The target is a bacterial polymerase nucleotidyl transferase domain-containing protein.

Target sequence: MKSEELNVFRKLLAPIFRQKNVIKVVLFGSASRGSLTKKSDLDLMIIKETPKRFFDRYEEFDEIHALIKNRAIDILIYTPEELKNMSHRPFIKRILKEGKSIYEH

Starting minibinder sequence: SFEEKVKEILKRLEELLKKVKNNPDLYEDVLYWYVFIKFIEEYPKDHQIMFLRIAERLIEWVEEKVKELEKKQ

Structure prediction before any mutation:
């Protein structure tokens, strides 16, 4: 993804993340590496404090899908504690190593 | 179909669990996603589809890592 397009997404999504008290968002996958077509999926890891069960977290972020209609958007939502406890897992290490921060509180 | 894709993903995850049982970190990754996809029907369908795509990315990456580990043997 080109830096100009990334900045458009940052500006578009930041109000949503701020309103929902998101701590950090990491873009991962093909879009983070810049090796994709213009229509490639956006893979987002959202870091947020929440008492909700893992599966119950996603509905509040549905407005992101309504806002960005020209791409599939895939979301993983973890708490800081969960992310710390999973930091040894190779898939999580890959996301954190190769990902691009697109939002920080 | 969506249901056929879920069954395909679950079969691939089951096969990977056998291949990575001696690698605790990879096993934990694969097991987490296996359980996650097994209960996927409890989510609205549009959320299910994105989780399937992410599971596929993990499966492909783990398959690559397994091939790398097999070459070292």

Nothing here has been tested at the bench, and all structures and effects on binding are model predictions.

The Y43Q/F51M variant's predicted affinity for the target decreases, so the starting design remains the baseline. Binder Y43, in a loop, rests against target F55, and binder F51, on helix 3, against target Y58. Both substitutions trade a ring for a flexible chain, which may fit these aromatic partners less well. The variant cannot be placed reliably on the target, so its new contacts are unknown.

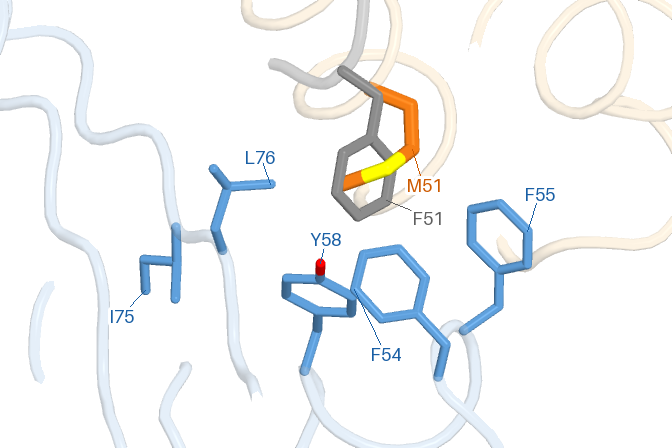
F51M near target F54, F55, Y58, I75 and L76, with the old side chain in gray, the new one in orange and target residues in blue. Here and below, any dashes link polar atoms that lie close in one sampled model; the text follows the consensus of the predictions, so the two can differ.

The model says I40V leaves the interface about as strong as before. Neither isoleucine nor valine makes a lasting target contact from this helix 2 position, which probably explains why losing a methyl group matters so little. The baseline keeps I40.

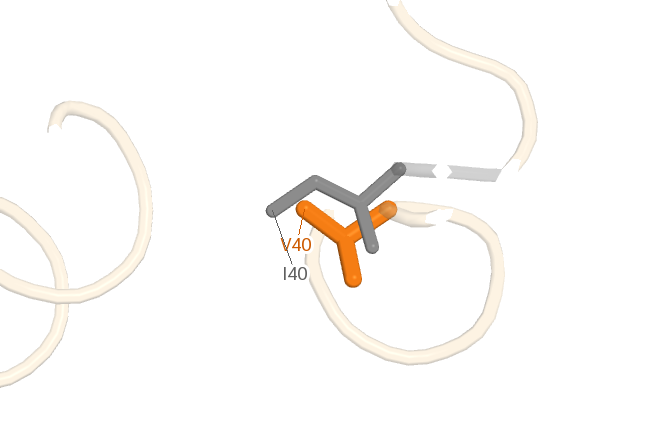
I40V, with no target residue close enough to be drawn.

With D29M/Y43M/M50F in place, the binder is predicted to hold the target more loosely, and the variant is dropped. In the baseline, binder D29 lies against target R89 and F91 and hydrogen bonds to the F91 backbone, a bond that methionine's side chain cannot reproduce. Binder Y43 covers target F55, while binder M50 fits among target Y58, D74 and I75, where a rigid ring might be awkward. No dependable pose emerges to show which change matters.

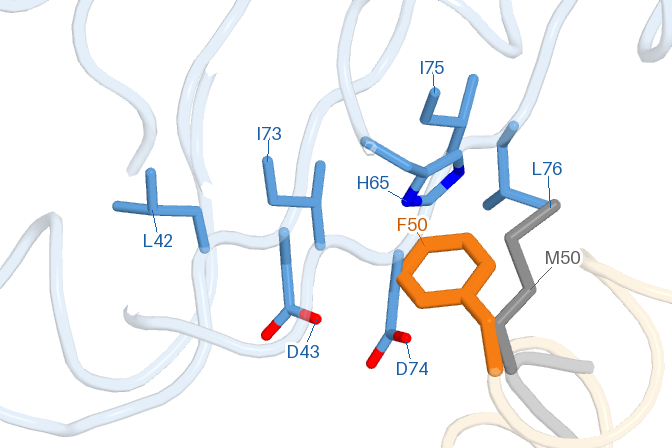
M50F, with the variant laid onto the earlier design's pose, near target L42, D43, H65, I73, D74, I75 and L76.

The D25R variant's computed affinity is essentially maintained. Arginine touches target P90 from helix 2 just as aspartate does, though it also brings a positive charge close to target K93. The position appears to tolerate either charge, and the baseline stays as it is.

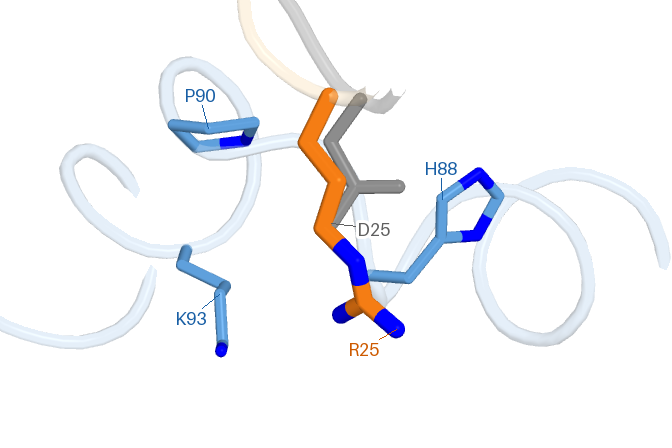
D25R near target H88, P90 and K93.

According to the model, K5E/W61F greatly strengthens the interface, and it becomes the baseline. Binder position 5, on helix 1, has no regular target contact with either residue. On helix 3, F61 meets the same target residues as W61 did: P90, F91 and R94. The smaller ring may sit more comfortably among them, but the two substitutions are not tested separately. Binder K65 also ends up near target R94, a pairing of like charges that would not explain a gain.

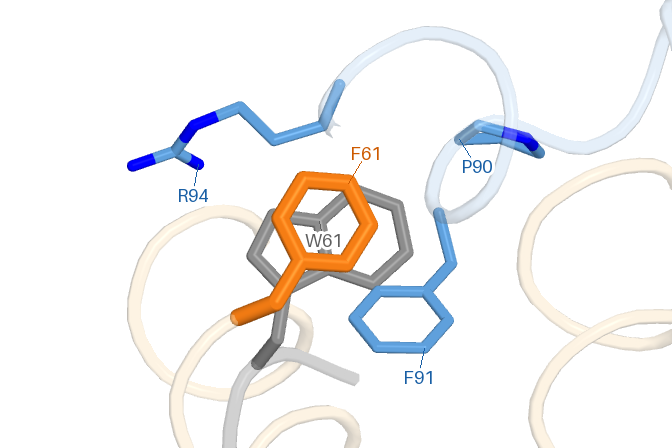
W61F beside target P90, F91 and R94.

Once E28A is introduced, the binder is expected to bind far more loosely. Binder E28, on helix 2, lies against target H88, hydrogen bonds to it and forms a salt bridge with target R89. Alanine has neither the reach nor the charge, and only grazes R89. This single substitution suggests that the glutamate is an important polar anchor, and the baseline retains it.

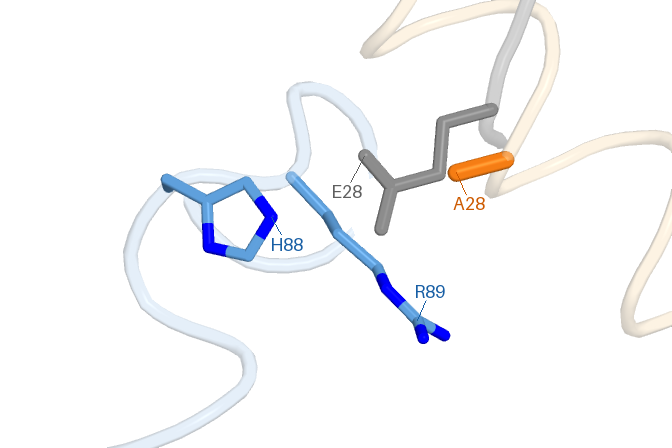
E28A beside target H88 and R89.

The Y32H/F61Y/E64D variant's predicted affinity falls sharply, and it is set aside. In the baseline, binder Y32 leans on target R89, binder F61 sits among target P90, F91 and R94, and binder E64 forms a salt bridge with R94. The substitutions shrink the first ring, add a hydroxyl to the second and shorten the acid. Any of these could hurt, but the model finds no trustworthy arrangement of the complex from which to judge.

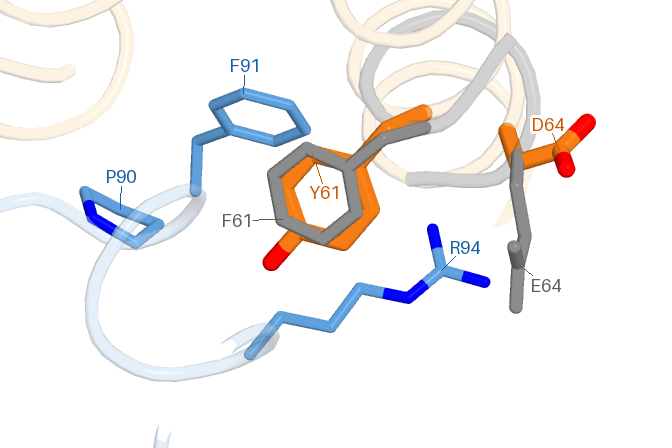
F61Y and E64D near target P90, F91 and R94.

The model says Y32F weakens the interface severely, so the baseline keeps Y32. Removing just the hydroxyl turns a steady contact with target R89 into a glancing one, and binder F51 loses contact with target F54. No hydrogen bond is evident for the tyrosine, so its advantage may lie in its extra reach or polarity next to the arginine.

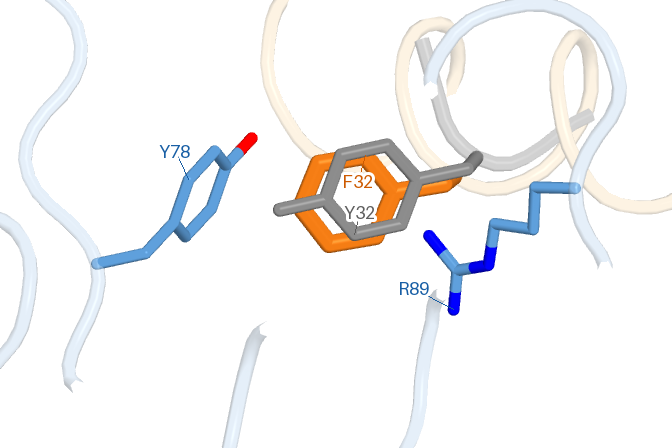
Y32F near target Y78 and R89.

Carrying E28A/F39G/Y43L, the binder is predicted to bind more loosely, and the baseline is unchanged. A28 gives up the interactions with target H88 and R89. Binder position 39 has no lasting target contact as phenylalanine or glycine, and L43 takes over the tyrosine's contact with target F55. Since E28A is costly alone, it is the likeliest cause, and the other two substitutions cannot be judged here.

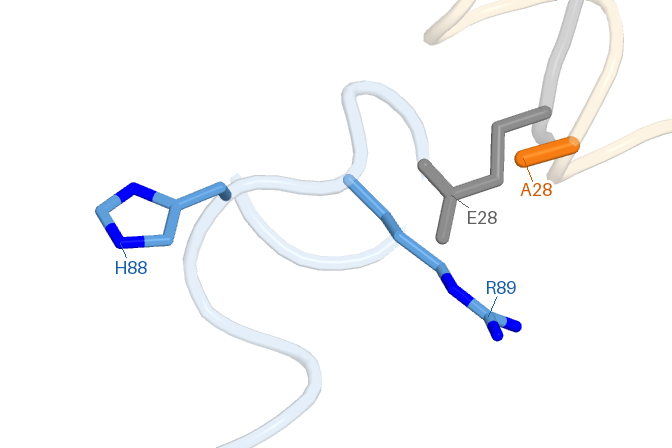
E28A near target H88 and R89.

The F39G/D46M/R57K variant's computed affinity increases, making it the new baseline. G39 again makes no steady contact. On helix 3, binder M46 lies against target D62, which D46 did not engage, and removing that acid may ease repulsion from an acidic surface. Binder R57 formed salt bridges with target D41 and D43; K57 keeps these and also pairs with target D74. Binder R53 gains a contact with target A72. Better charge matching is a plausible explanation, though no substitution is isolated.

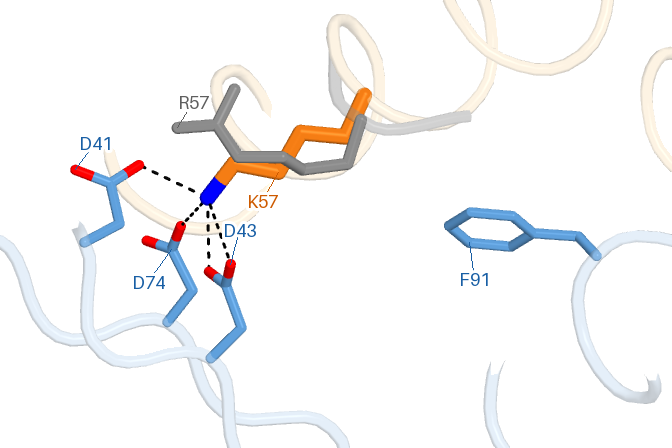
R57K among target D41, D43, D74 and F91.

In the model, D25L/D29A/F36Y weakens the interface drastically, and it is not kept. All three sites are on binder helix 2, where D25 touches target P90, D29 hydrogen bonds to the backbone of target F91, and F36 rests against target F54. Alanine cannot supply that hydrogen bond, and tyrosine adds a polar group to a hydrophobic contact. These remain possible causes only, because the variant's placement is too uncertain to interpret.

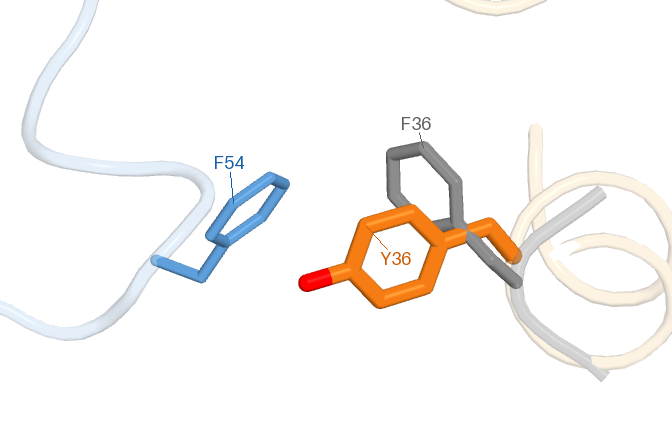
F36Y near target F54, with the variant laid onto the earlier design's pose.

With D29I/E42L, the binder is expected to hold the target much more loosely, and the baseline stands. Binder I29 still touches target F91 but cannot hydrogen bond to its backbone. Nearby, binder E28 loses its hold on target H88, and binder Y32 parts from target R89. Loop position 42 has no regular target contact before or after. The pattern suggests that D29 helps seat this whole stretch of helix 2, although E42L may contribute to the loss.

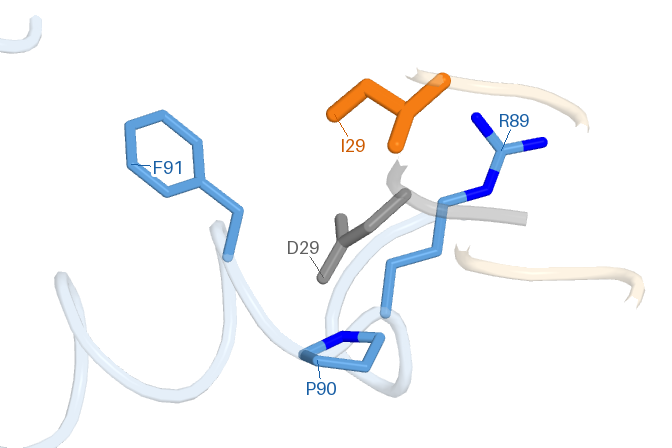
D29I beside target R89, P90 and F91.

The E28A variant's predicted affinity decreases against the present baseline too, and E28 stays. The hydrogen bond to target H88 and the salt bridge to target R89 disappear, leaving alanine in faint contact with R89. The gains on helix 3 apparently do not make this anchor dispensable.

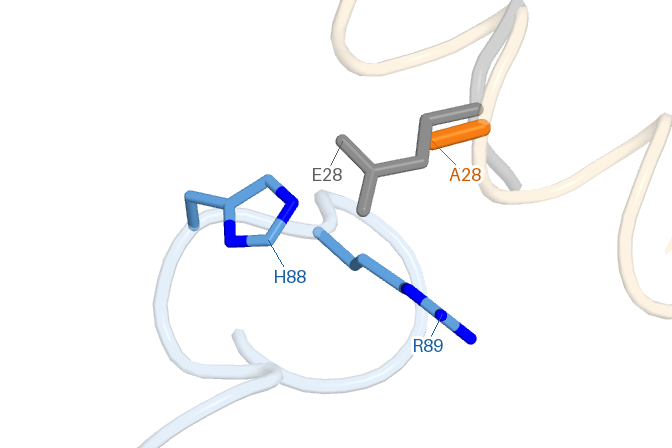
E28A next to target H88 and R89.

The model says Y32W/Y43F leaves the strength of the interface about the same, so neither substitution is carried forward. Binder W32 keeps the contact with target R89 and also reaches target F54, while binder F43 covers target F55 as tyrosine did. Tryptophan is large and has a polar ring nitrogen, so it may preserve what phenylalanine at position 32 could not.

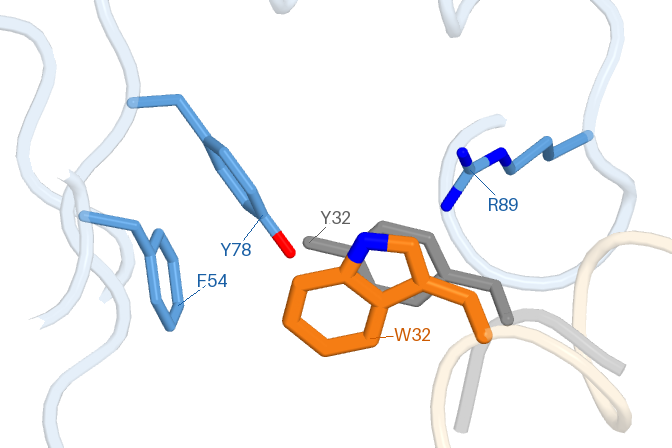
Y32W among target F54, Y78 and R89.

Once Y32F/R53T is introduced, predicted binding becomes far looser, and the variant is discarded. Binder F32 contacts target F54 instead of R89. Binder R53, on helix 3, lies along target A72 and D74, hydrogen bonds to the I73 backbone and forms a salt bridge with D74. The short, neutral threonine merely touches D74, and binder K57 fits less closely against target D41. Y32F alone was already very costly, so the share due to R53T is unclear.

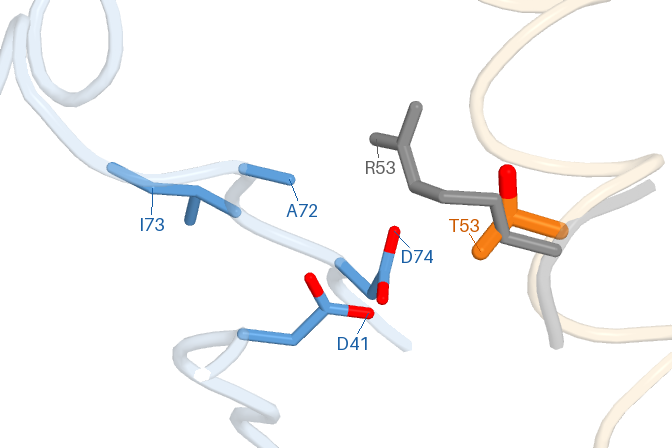
R53T near target D41, A72, I73 and D74.

The H47Q/L58I/F61W variant's computed affinity drops steeply, leaving the baseline in place. Binder Q47 still rests against target Y58 but lacks the histidine's hydrogen bond to target D62, and binder M46 also loses D62. Binder I58 keeps contact with target F91, and W61 with target P90, F91 and R94, while binder E28 lies less snugly against target R89. The result fits a preference for phenylalanine at 61, but the losses around D62 could matter as much.

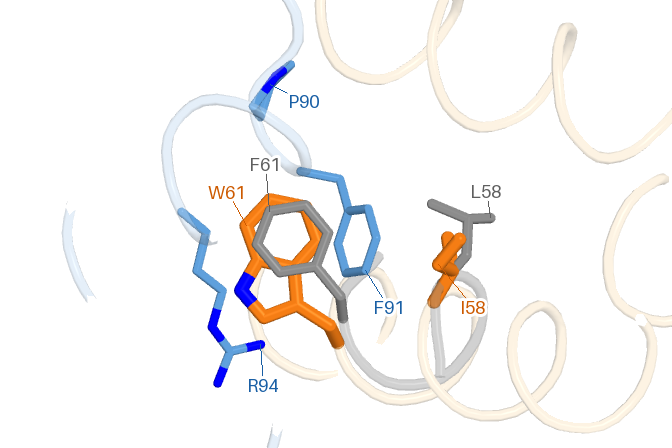
F61W and L58I beside target P90, F91 and R94.

According to the model, D25S/Y43E/I54A leaves overall binding roughly intact, and the baseline does not change. Binder S25 still touches target P90. Binder E43 stays against target F55 and adds a salt bridge to the target's R53, whereas binder A54 gives up the isoleucine's contacts with target D74 and L76. Elsewhere, binder W33 gains target F91, binder I40 gains target F55, and binder M50 shifts from target Y58 to H65. Gains and losses may cancel, so I54 is not necessarily expendable.

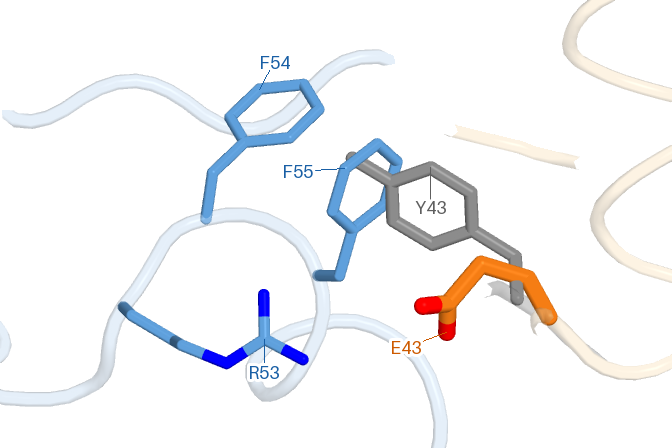
Y43E near the target's R53, F54 and F55.

With L58F in place, the binder is predicted to bind more tightly, and this variant becomes the baseline. Both leucine and phenylalanine meet target F91 from helix 3, but the ring offers a broader, aromatic surface, which probably suits that partner better. Helix 2 contacts adjust as well: binder D29 now leans on target P90 instead of F91, and binder E28 eases away from target R89 without losing the salt bridge.

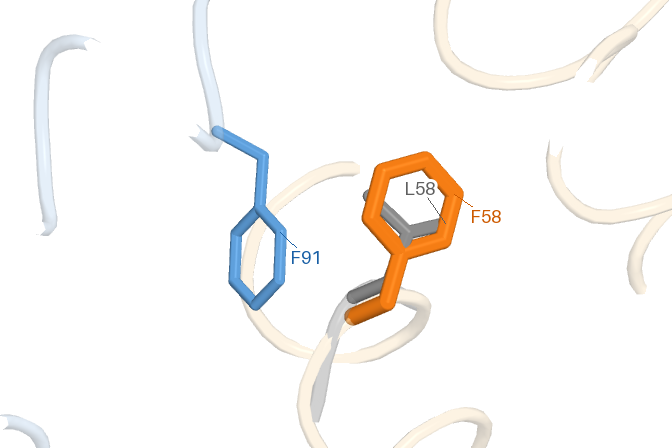
L58F beside target F91.

The V6R/Y43L/L69I variant's predicted affinity increases, and it is adopted. Binder positions 6 and 69, on helices 1 and 3, make no steady target contact before or after. L43 replaces tyrosine against target F55, while binder F36 gains a contact with target L76 and binder I40 with target F55. Leucine may let these hydrophobic neighbors close in, but indirect effects of the other two substitutions cannot be excluded.

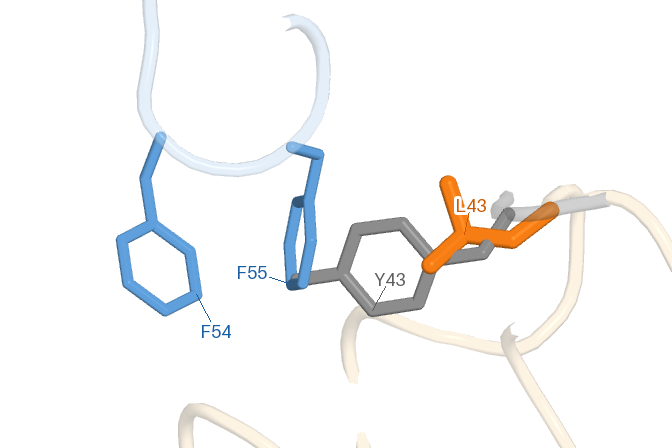
Y43L beside target F54 and F55.

This last variant is the best design overall, with a confidently modelled interface and much stronger predicted binding than the start. It carries K5E/V6R/F39G/Y43L/D46M/R57K/L58F/W61F/L69I.

Final sequence: SFEEERKEILKRLEELLKKVKNNPDLYEDVLYWYVFIKGIEELPKMHQIMFLRIAEKFIEFVEEKVKEIEKKQ

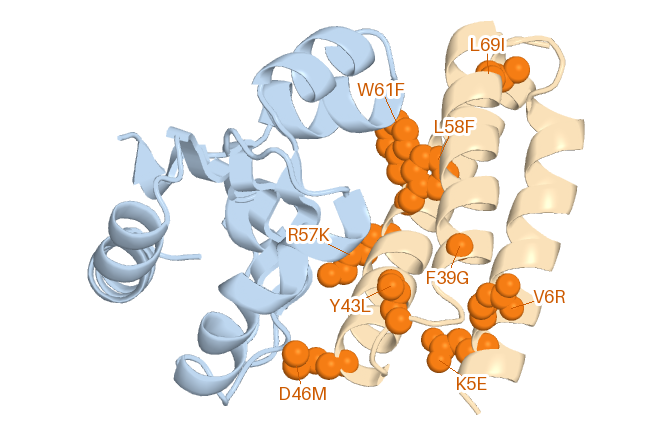
The final complex, with the target in pale blue, the binder in pale orange and side chains that differ from the start as orange spheres.

The predictions favor a binder that combines polar anchors and aromatic rings around target H88 to R94. Binder E28 pairs with H88 and R89, D29 bonds to the F91 backbone, and tyrosine, or possibly tryptophan, at 32 lies against R89. Phenylalanines at binder 58 and 61 cover F91 and its surroundings. The evidence is most direct for E28, Y32 and F58, where single substitutions were compared.

Elsewhere, the favored design answers target D41, D43 and D74 with binder K57 and R53, and target D62 with binder H47 and M46. Hydrophobic side chains at binder 33, 36, 40, 43, 50, 51 and 54 cover target F54, F55, Y58 and L76. Support for these choices comes mostly from combined substitutions and modelled contacts, and binder positions 25 and 43 accept some variety. The predictions argue against alanine at 28, phenylalanine at 32 and, less directly, nonpolar residues at 29 or the loss of the polar bonds made by H47 and R53.